User: What is the target, and where does the binder sit?

Expert: It is a tetratricopeptide repeat protein from Vibrio, possibly just one domain. The binder, a nanobody, lies across a mostly helical surface. All structures and binding effects here are computed, not measured.

User: The target sequence is: MKRALSNKHQFWALHVVATSKQYIGDYDEATSVFIQSQAFATELYLSFSYQHLGKLYVEQGRLKEAESLFNTALNIRKKYDKPLLKASTLKALEGLNALREHGTRSADEP

The starting nanobody is: EVQLVESGGGLVQAGGSLRLSCVASGITISNSQMAWYRQPPGNERDWVATILSDQKVYADSVKGRFTVSRDNAKNTLYLQMNSLEPEDTATYYCWDQRNLIWGQGTLVTVSS

Here is the predicted structure of the unmutated complex.
């Protein structure tokens, strides 16, 4: 039996469910559903999952995990030469670095 | 160079257990999303389990039977597989989110 939905459709359906869980503050379930969506993602679509997971961890104050996830999203978006998506991820990293700026740390570059 | 090397596969009877290991070299895995995938013979690669920080997420087909874990001191990811079924027969691959790399795979064969 052939699958009824394409991988692209399944990815975005789960992505929407995950963002809904994030919106209502169900962070554990949002994280779980974002991770599950990755089973249906192209490499480029993984960058959307990683960016949203990064945002979830920023909202929870888990900045180390968020940085790792944003950096992966950025690397994918650079690889696929997607300037608007890359700029979105760079802005997210800028915001994360501002949250950490209360120490003596220098600004990082990509 | 960055490498992931899986081991622990083999032939096991249904109902048995195996523990797979994935040793990372050239990188530190402590803050990366790590996952196990499997490819049954003649089929697509399927997601099995993911560990991110302290959260573990499993495919429905393996929930309650498989446990993913890692030992950051040994830079190693594990998959404990219990109550194995013939449908679990596959090549199992380790995946690292930070570097977007796969291991070479380790074959698990579950006989009835």
């Amino acid at each position: 039996m052939k699958r009824a939905l394409s991988n692209k459709h399944q990815f975005w359906a789960l992505h929407v469910v995950a963002t809904s869980k994030q919106y209502i503050g169900d962070y554990d379930e949002a994280t779980s559903v974002f991770i599950q969506s990755q089973a249906f993602a192209t490499e480029l679509y993984l960058s959307f999952s990683y960016q949203h997971l990064g945002k979830l961890y920023v909202e929870q104050g888990r900045l180390k995990e968020a940085e790792s996830l944003f950096n992966t999203a950025l690397n994918i978006r650079k690889k696929y030469d997607k300037p608007l998506l890359k700029a979105s991820t760079l802005k997210a990293l800028e915001g994360l670095n501002a949250l950490r700026e209360h120490g003596t740390r220098s600004a990082d570059e990509p | 160079e960055v490498q992931l090397v899986e081991s622990g596969g083999g032939l096991v009877q249904a109902g048995g257990s195996l523990r797979l290991s994935c040793v990372a070299s050239g990188i530190t895995i402590s803050n990366s999303q790590m996952a196990w995938y499997r490819q049954p013979p003649g089929n697509e690669r399927d997601w099995v389990a993911t560990i991110l920080s302290d959260q573990k997420v499993y495919a429905d087909s393996v929930k309650g039977r498989f446990t993913v874990s890692r030992d950051n001191a040994k830079n190693t990811l594990y998959l404990q597989m219990n109550s194995l079924e013939p449908e679990d027969t596959a090549t199992y691959y380790c995946w690292d989110q930070r570097n977007l790399i796969w291991g070479q795979g380790t074959l698990v064969t579950v006989s009835s």

Numbering the nanobody sequentially, take N31->G + Q55->G + L100->M. Binder N31 hydrogen-bonds to target S68 through backbone, Q55 to target D28's backbone, and L100 packs against target T72 and I76. Does this tighten or loosen the modelled complex?

Expert: It loosens it greatly, leaving no reliable pose. The glycines remove side chains and may make CDR1 and CDR2 too flexible.

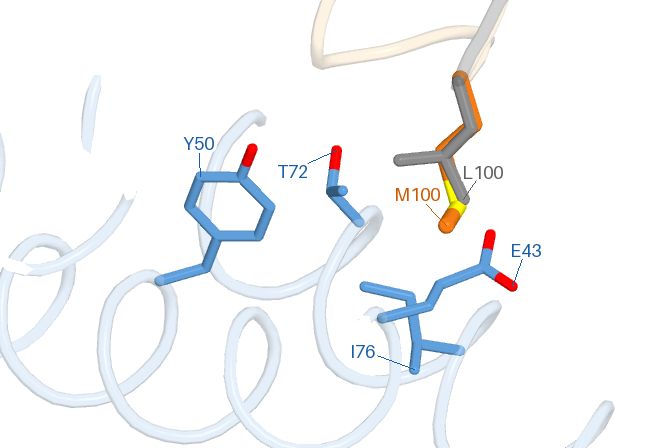
L100->M laid onto the earlier pose near target T72 and I76, with the old side chain gray, the new one orange and target residues blue. The close-ups each come from a single predicted structure, whose polar contacts are dashed; the discussion ignores those that don't recur across predictions.

User: Can Q33->L + D54->E out-bind the start? Binder Q33 hydrogen-bonds to target Q38, and D54 forms a salt bridge with target R62.

Expert: No, it is predicted to fall far short, with no dependable placement. Leucine cannot make glutamine's hydrogen bond, though the longer acid at 54 may also contribute.

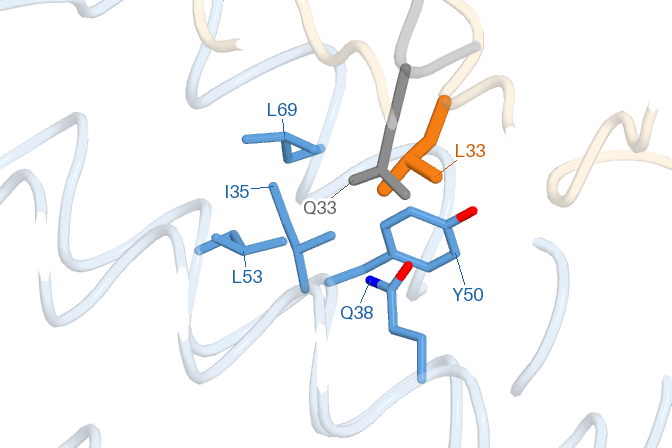
Q33->L near target I35, Q38 and Y50.

User: Assess whether N31->D + L100->Q damages binding. These binder residues meet target S68 and target T72 and I76, respectively.

Expert: It doesn't; predicted binding improves, making this design the current lead. Binder D31 forms a salt bridge with target K64, perhaps outweighing the like charge of nearby target E65. Binder Q100 still rests on target T72. Either substitution could be responsible.

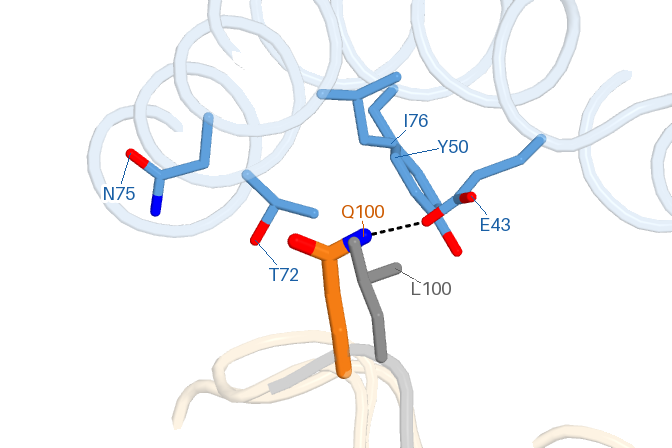
L100->Q near target E43, T72 and I76.

User: Binder Q55 now lies against target D28 and T31, while R98 grazes target S68 and T72. Does Q55->V + R98->M tighten or loosen the complex?

Expert: It tightens the modelled complex, and both substitutions join the current lead. Binder V55 adds target S32 to its contacts, M98 settles against target S68, and S53 trades its hydrogen bond to target R62 for one to Y57. Nonpolar side chains may fit these helix surfaces more snugly.

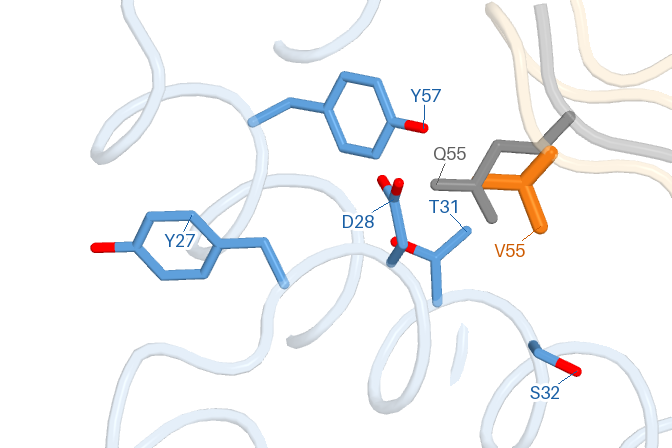
Q55->V near target D28, T31 and S32.

User: Can L52->H + S53->N + V55->A beat the current lead? Binder L52 packs against target I35, L53 and Y57, S53 bonds to that tyrosine, and V55 covers target D28, T31 and S32.

Expert: No, it falls far short in the prediction. Binder H52 hydrogen-bonds to target Y57 and reaches L69 but leaves I35, while binder N53 and A55 only skim the surface. One histidine bond probably cannot replace so much CDR2 packing.

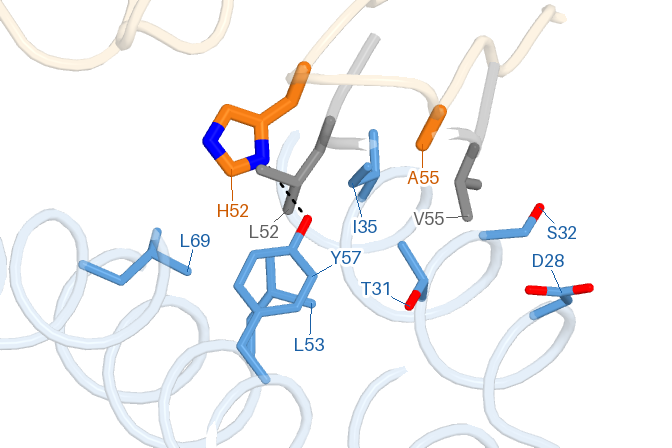
L52->H and V55->A near target T31, I35 and Y57.

User: Assess whether D54->I + V57->F damages binding. Binder D54 no longer has a lasting partner, and V57 sits against target S32, I35 and Q36.

Expert: It does; predicted binding suffers badly, and no clear pose emerges. Phenylalanine may be too bulky where valine already meets the helix, though the isoleucine cannot be excluded.

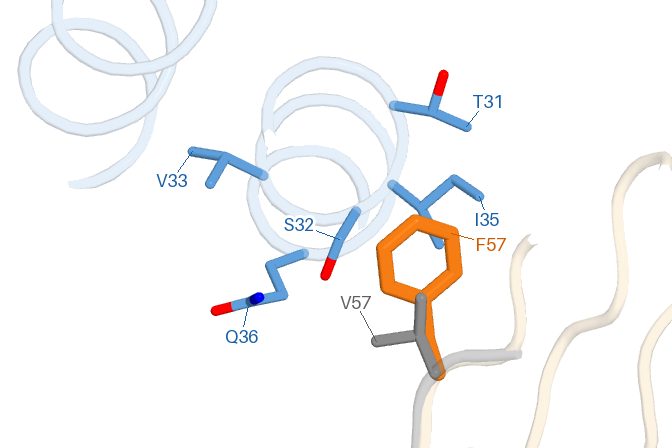
V57->F laid onto the earlier pose near target S32, I35 and Q36.

User: Does S30->N + D31->Y + S53->T tighten or loosen the complex? Binder S30 brushes target E65, D31 touches target K64, and S53 bonds to target Y57.

Expert: It loosens the modelled complex sharply, and the placement is uncertain. Tyrosine gives up the charge beside target K64, and threonine's branch might disturb CDR2, but the cause is unresolved.

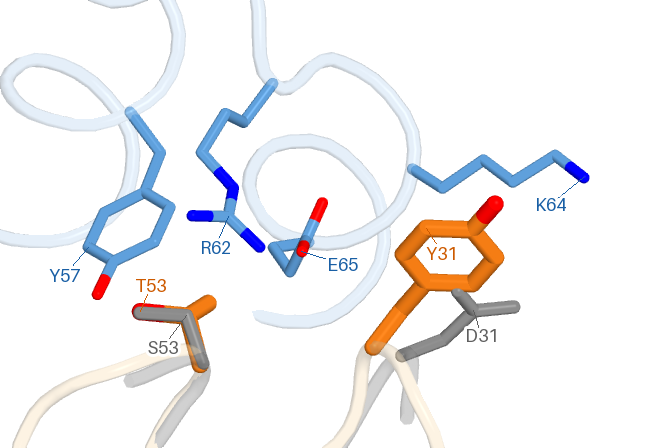
D31->Y and S53->T laid onto the earlier pose near target Y57, K64 and E65.

User: Can L52->F + Q97->F out-bind the current lead? Binder L52 contacts target I35, L53 and Y57. Binder Q97 hydrogen-bonds to target S68 and T72 and packs against Y50 and L69.

Expert: No, it is predicted to bind far worse, without a trustworthy pose. A phenyl ring cannot supply glutamine's side-chain hydrogen bonds, and both rings may crowd the interface.

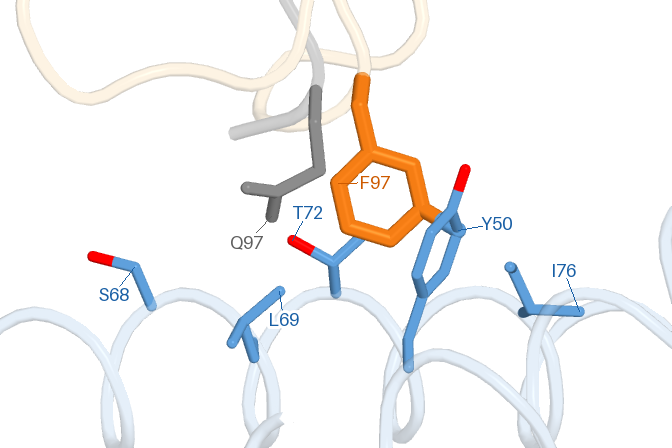
Q97->F near target Y50, S68 and T72.

User: Assess whether Q97->E + M98->T damages binding. Binder Q97 bonds to target S68 and T72, and M98 leans on that serine.

Expert: It does; computed binding drops steeply, with no settled pose. Glutamate keeps glutamine's shape but loses its hydrogen-bond donor and may bury a charge. Threonine also lacks methionine's reach.

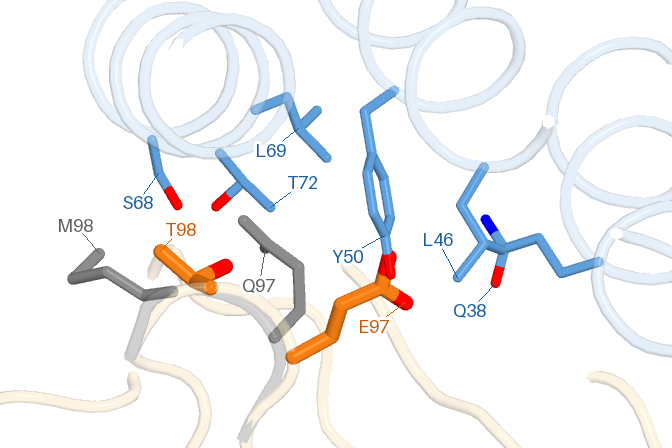
Q97->E and M98->T laid onto the earlier pose near target Y50, S68 and T72.

User: Does D31->N + L52->F + Q100->L tighten or loosen the complex? Binder D31 touches target K64, L52 target I35, L53 and Y57, and Q100 target T72.

Expert: It loosens the modelled complex, and the pose shifts. Binder F52 lies against target Y57, E65 and L69, away from I35, while binder N31 and L100 make only glancing contact. The ring may not fit leucine's niche.

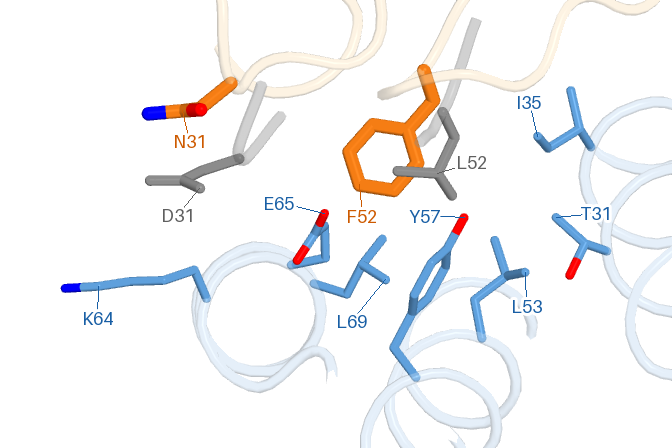
L52->F and D31->N near target I35, Y57, K64 and L69.

User: Can D31->S + L52->F beat the current lead? Again, binder D31 touches target K64, and L52 target I35, L53 and Y57.

Expert: No, it trails far behind in the prediction. Binder S31 makes a backbone hydrogen bond to target S68, but F52 again leaves target I35. Binder S53 loses its bond to target Y57, and Q97 switches from target S68 to Q38 and Y50. The ring may be displacing its neighbors.

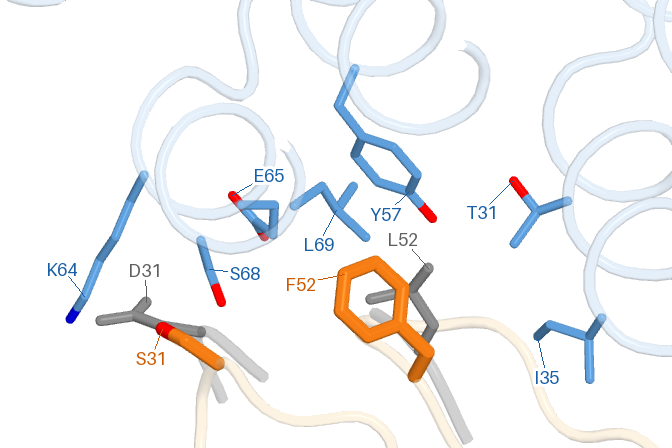
L52->F and D31->S near target I35, Y57 and S68.

User: Assess whether L52->F + M98->Y damages binding. Binder L52 has those same contacts, and M98 rests on target S68.

Expert: It does; predicted binding suffers heavily, and the pose is unreliable. Every design with binder F52 has lost ground, suggesting excess bulk, although it never appears alone.

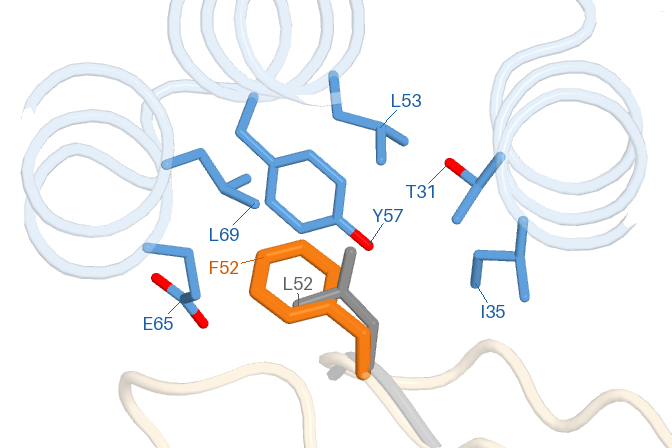
L52->F laid onto the earlier pose near target I35, L53 and Y57.

User: Does S30->H + V55->E tighten or loosen the complex? Binder S30 grazes target E65, and V55 covers target D28, T31 and S32.

Expert: It loosens the modelled complex considerably. Binder H30 finds no steady partner. Binder E55 still touches target T31 but puts a negative charge beside target D28, so repulsion is a likely cause.

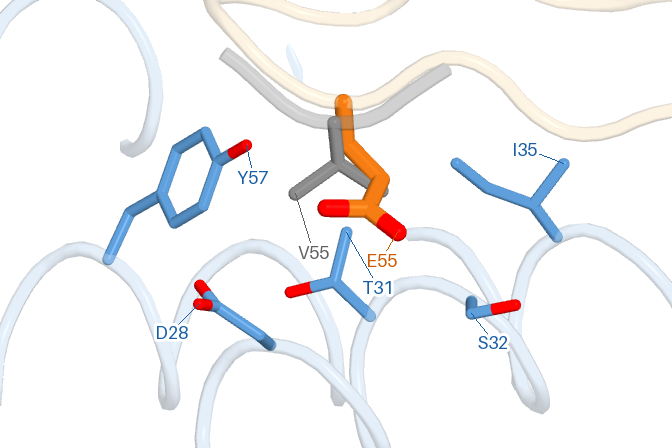
V55->E near target D28, T31 and S32.

User: Can L52->T + S53->D out-bind the current lead? Binder L52 packs against target I35, L53 and Y57, and S53 bonds to the tyrosine.

Expert: No, it is predicted to fall far short, with no credible placement. Threonine offers less hydrophobic surface than leucine, and aspartate could be repelled by target E65.

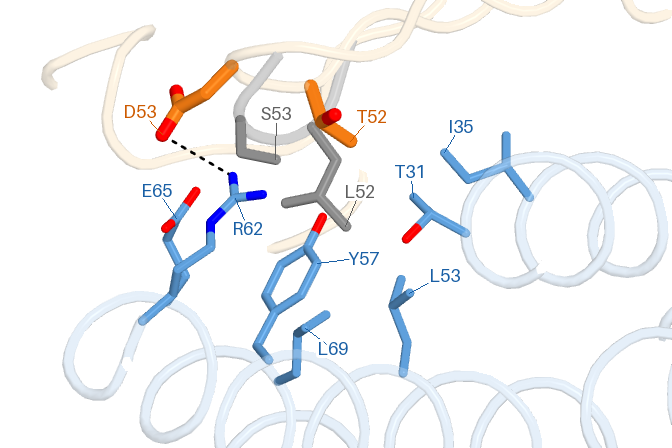
L52->T and S53->D near target I35, Y57 and E65.

User: Assess whether D31->N + S53->F + D54->R damages binding. Binder D31 sits by target K64 and E65, S53 bonds to target Y57, and D54 has no steady partner.

Expert: It doesn't; predicted binding improves, and this becomes the current lead. Binder F53 packs against target Y57, E65 and L69. Binder R54 forms a salt bridge with target D28, despite the nearby positive charge of target R62, and N31 regains its backbone bond to target S68. Binder L52 exchanges target L53 and Y57 for L69, and binder Q33 and Q97 now both bond to target Q38 and Y50. Aromatic packing and charge pairing plausibly help, but their shares cannot be separated.

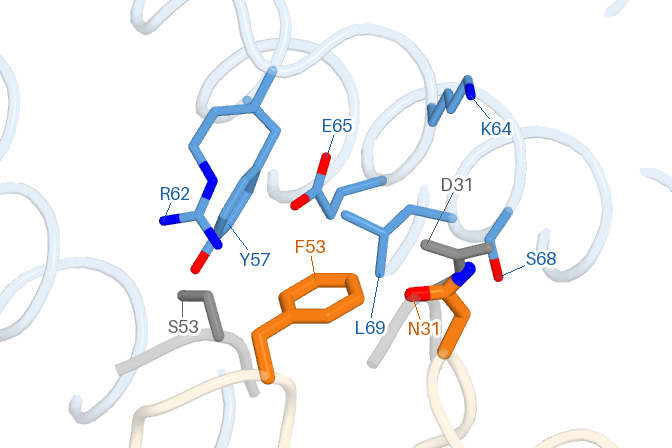
S53->F and D31->N near target Y57, E65, S68 and L69.

User: Does F53->N + R54->Q + Q97->H tighten or loosen the complex? Binder F53 covers target Y57, E65 and L69, R54 pairs with target D28, and Q97 bonds to target Q38 and Y50.

Expert: It loosens the modelled complex greatly. Binder N53 hydrogen-bonds to target R62, Q54 merely brushes that arginine, and H97 keeps only the bond to target Y50. Losing both ring packing and the salt bridge probably costs more than the new bond returns.

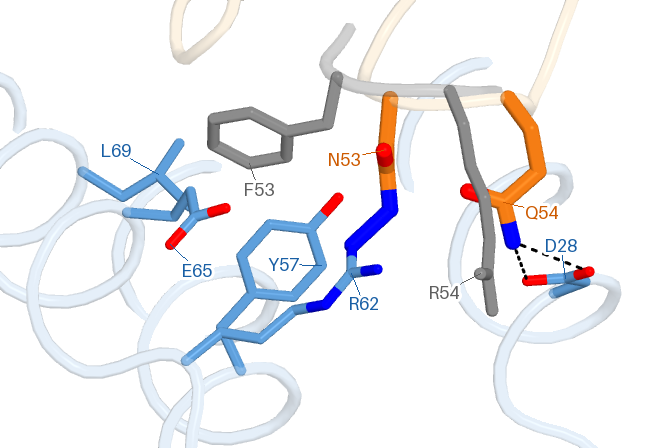
F53->N and R54->Q near target D28, Y57 and R62.

User: Can N31->S + Q33->A + M98->F beat the current lead? Binder N31 bonds to target S68, Q33 to target Q38 and Y50, and M98 packs against target Y50 and T72.

Expert: No, it is predicted to do far worse, in a different pose. Binder F98 meets target K91, while S31 and A33 scarcely touch the target. Removing glutamine's hydrogen bonds may release an anchor of the original placement.

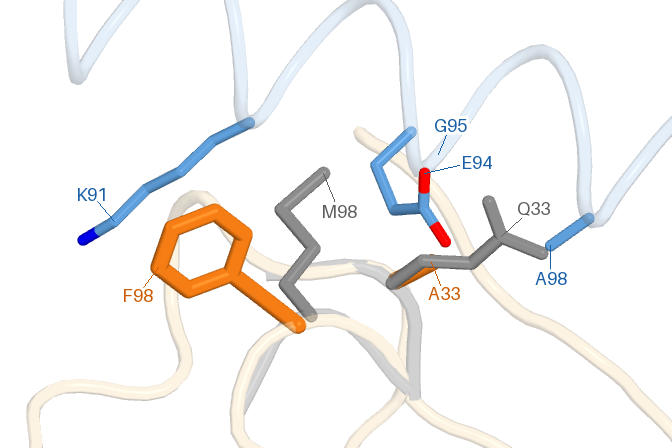
M98->F and Q33->A near target K91, G95 and A98, with the old binder laid onto the new pose.

User: Which design is best overall, and what does this target want?

Expert: The best carries S53->F + D54->R + Q55->V + R98->M + L100->Q, with position 31 back to asparagine. It has a confident modelled interface and is predicted to bind far better than the start.

Its sequence is: EVQLVESGGGLVQAGGSLRLSCVASGITISNSQMAWYRQPPGNERDWVATILFRVKVYADSVKGRFTVSRDNAKNTLYLQMNSLEPEDTATYYCWDQMNQIWGQGTLVTVSS

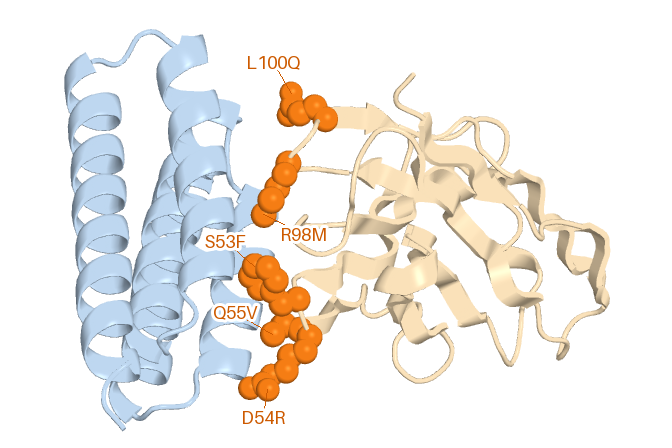
The final complex, with the target pale blue, the binder pale orange and side chains that differ from the start as orange spheres.

Since substitutions always came in groups, the preferences at single positions are inferences. In the binder's CDR2, the predictions favor compact side chains against the target helix running from D28 to Q36: T50, L52, V55 and V57. They also favor an aromatic ring at binder 53, over target Y57, E65 and L69, and a positive charge at binder 54, facing target D28.

Elsewhere they favor hydrogen bonding, with binder Q33 and Q97 reaching target Q38 and Y50, binder N31 reaching target S68, and binder Q100 reaching target E43. Flexible, nonpolar binder M98 adds packing against target Y50 and T72.

On the binder, the predictions argue against rings at 52, 57 and 98, new acids at 53, 55 and 97, glycine or alanine at 55, and replacing the glutamine at 33 or 97.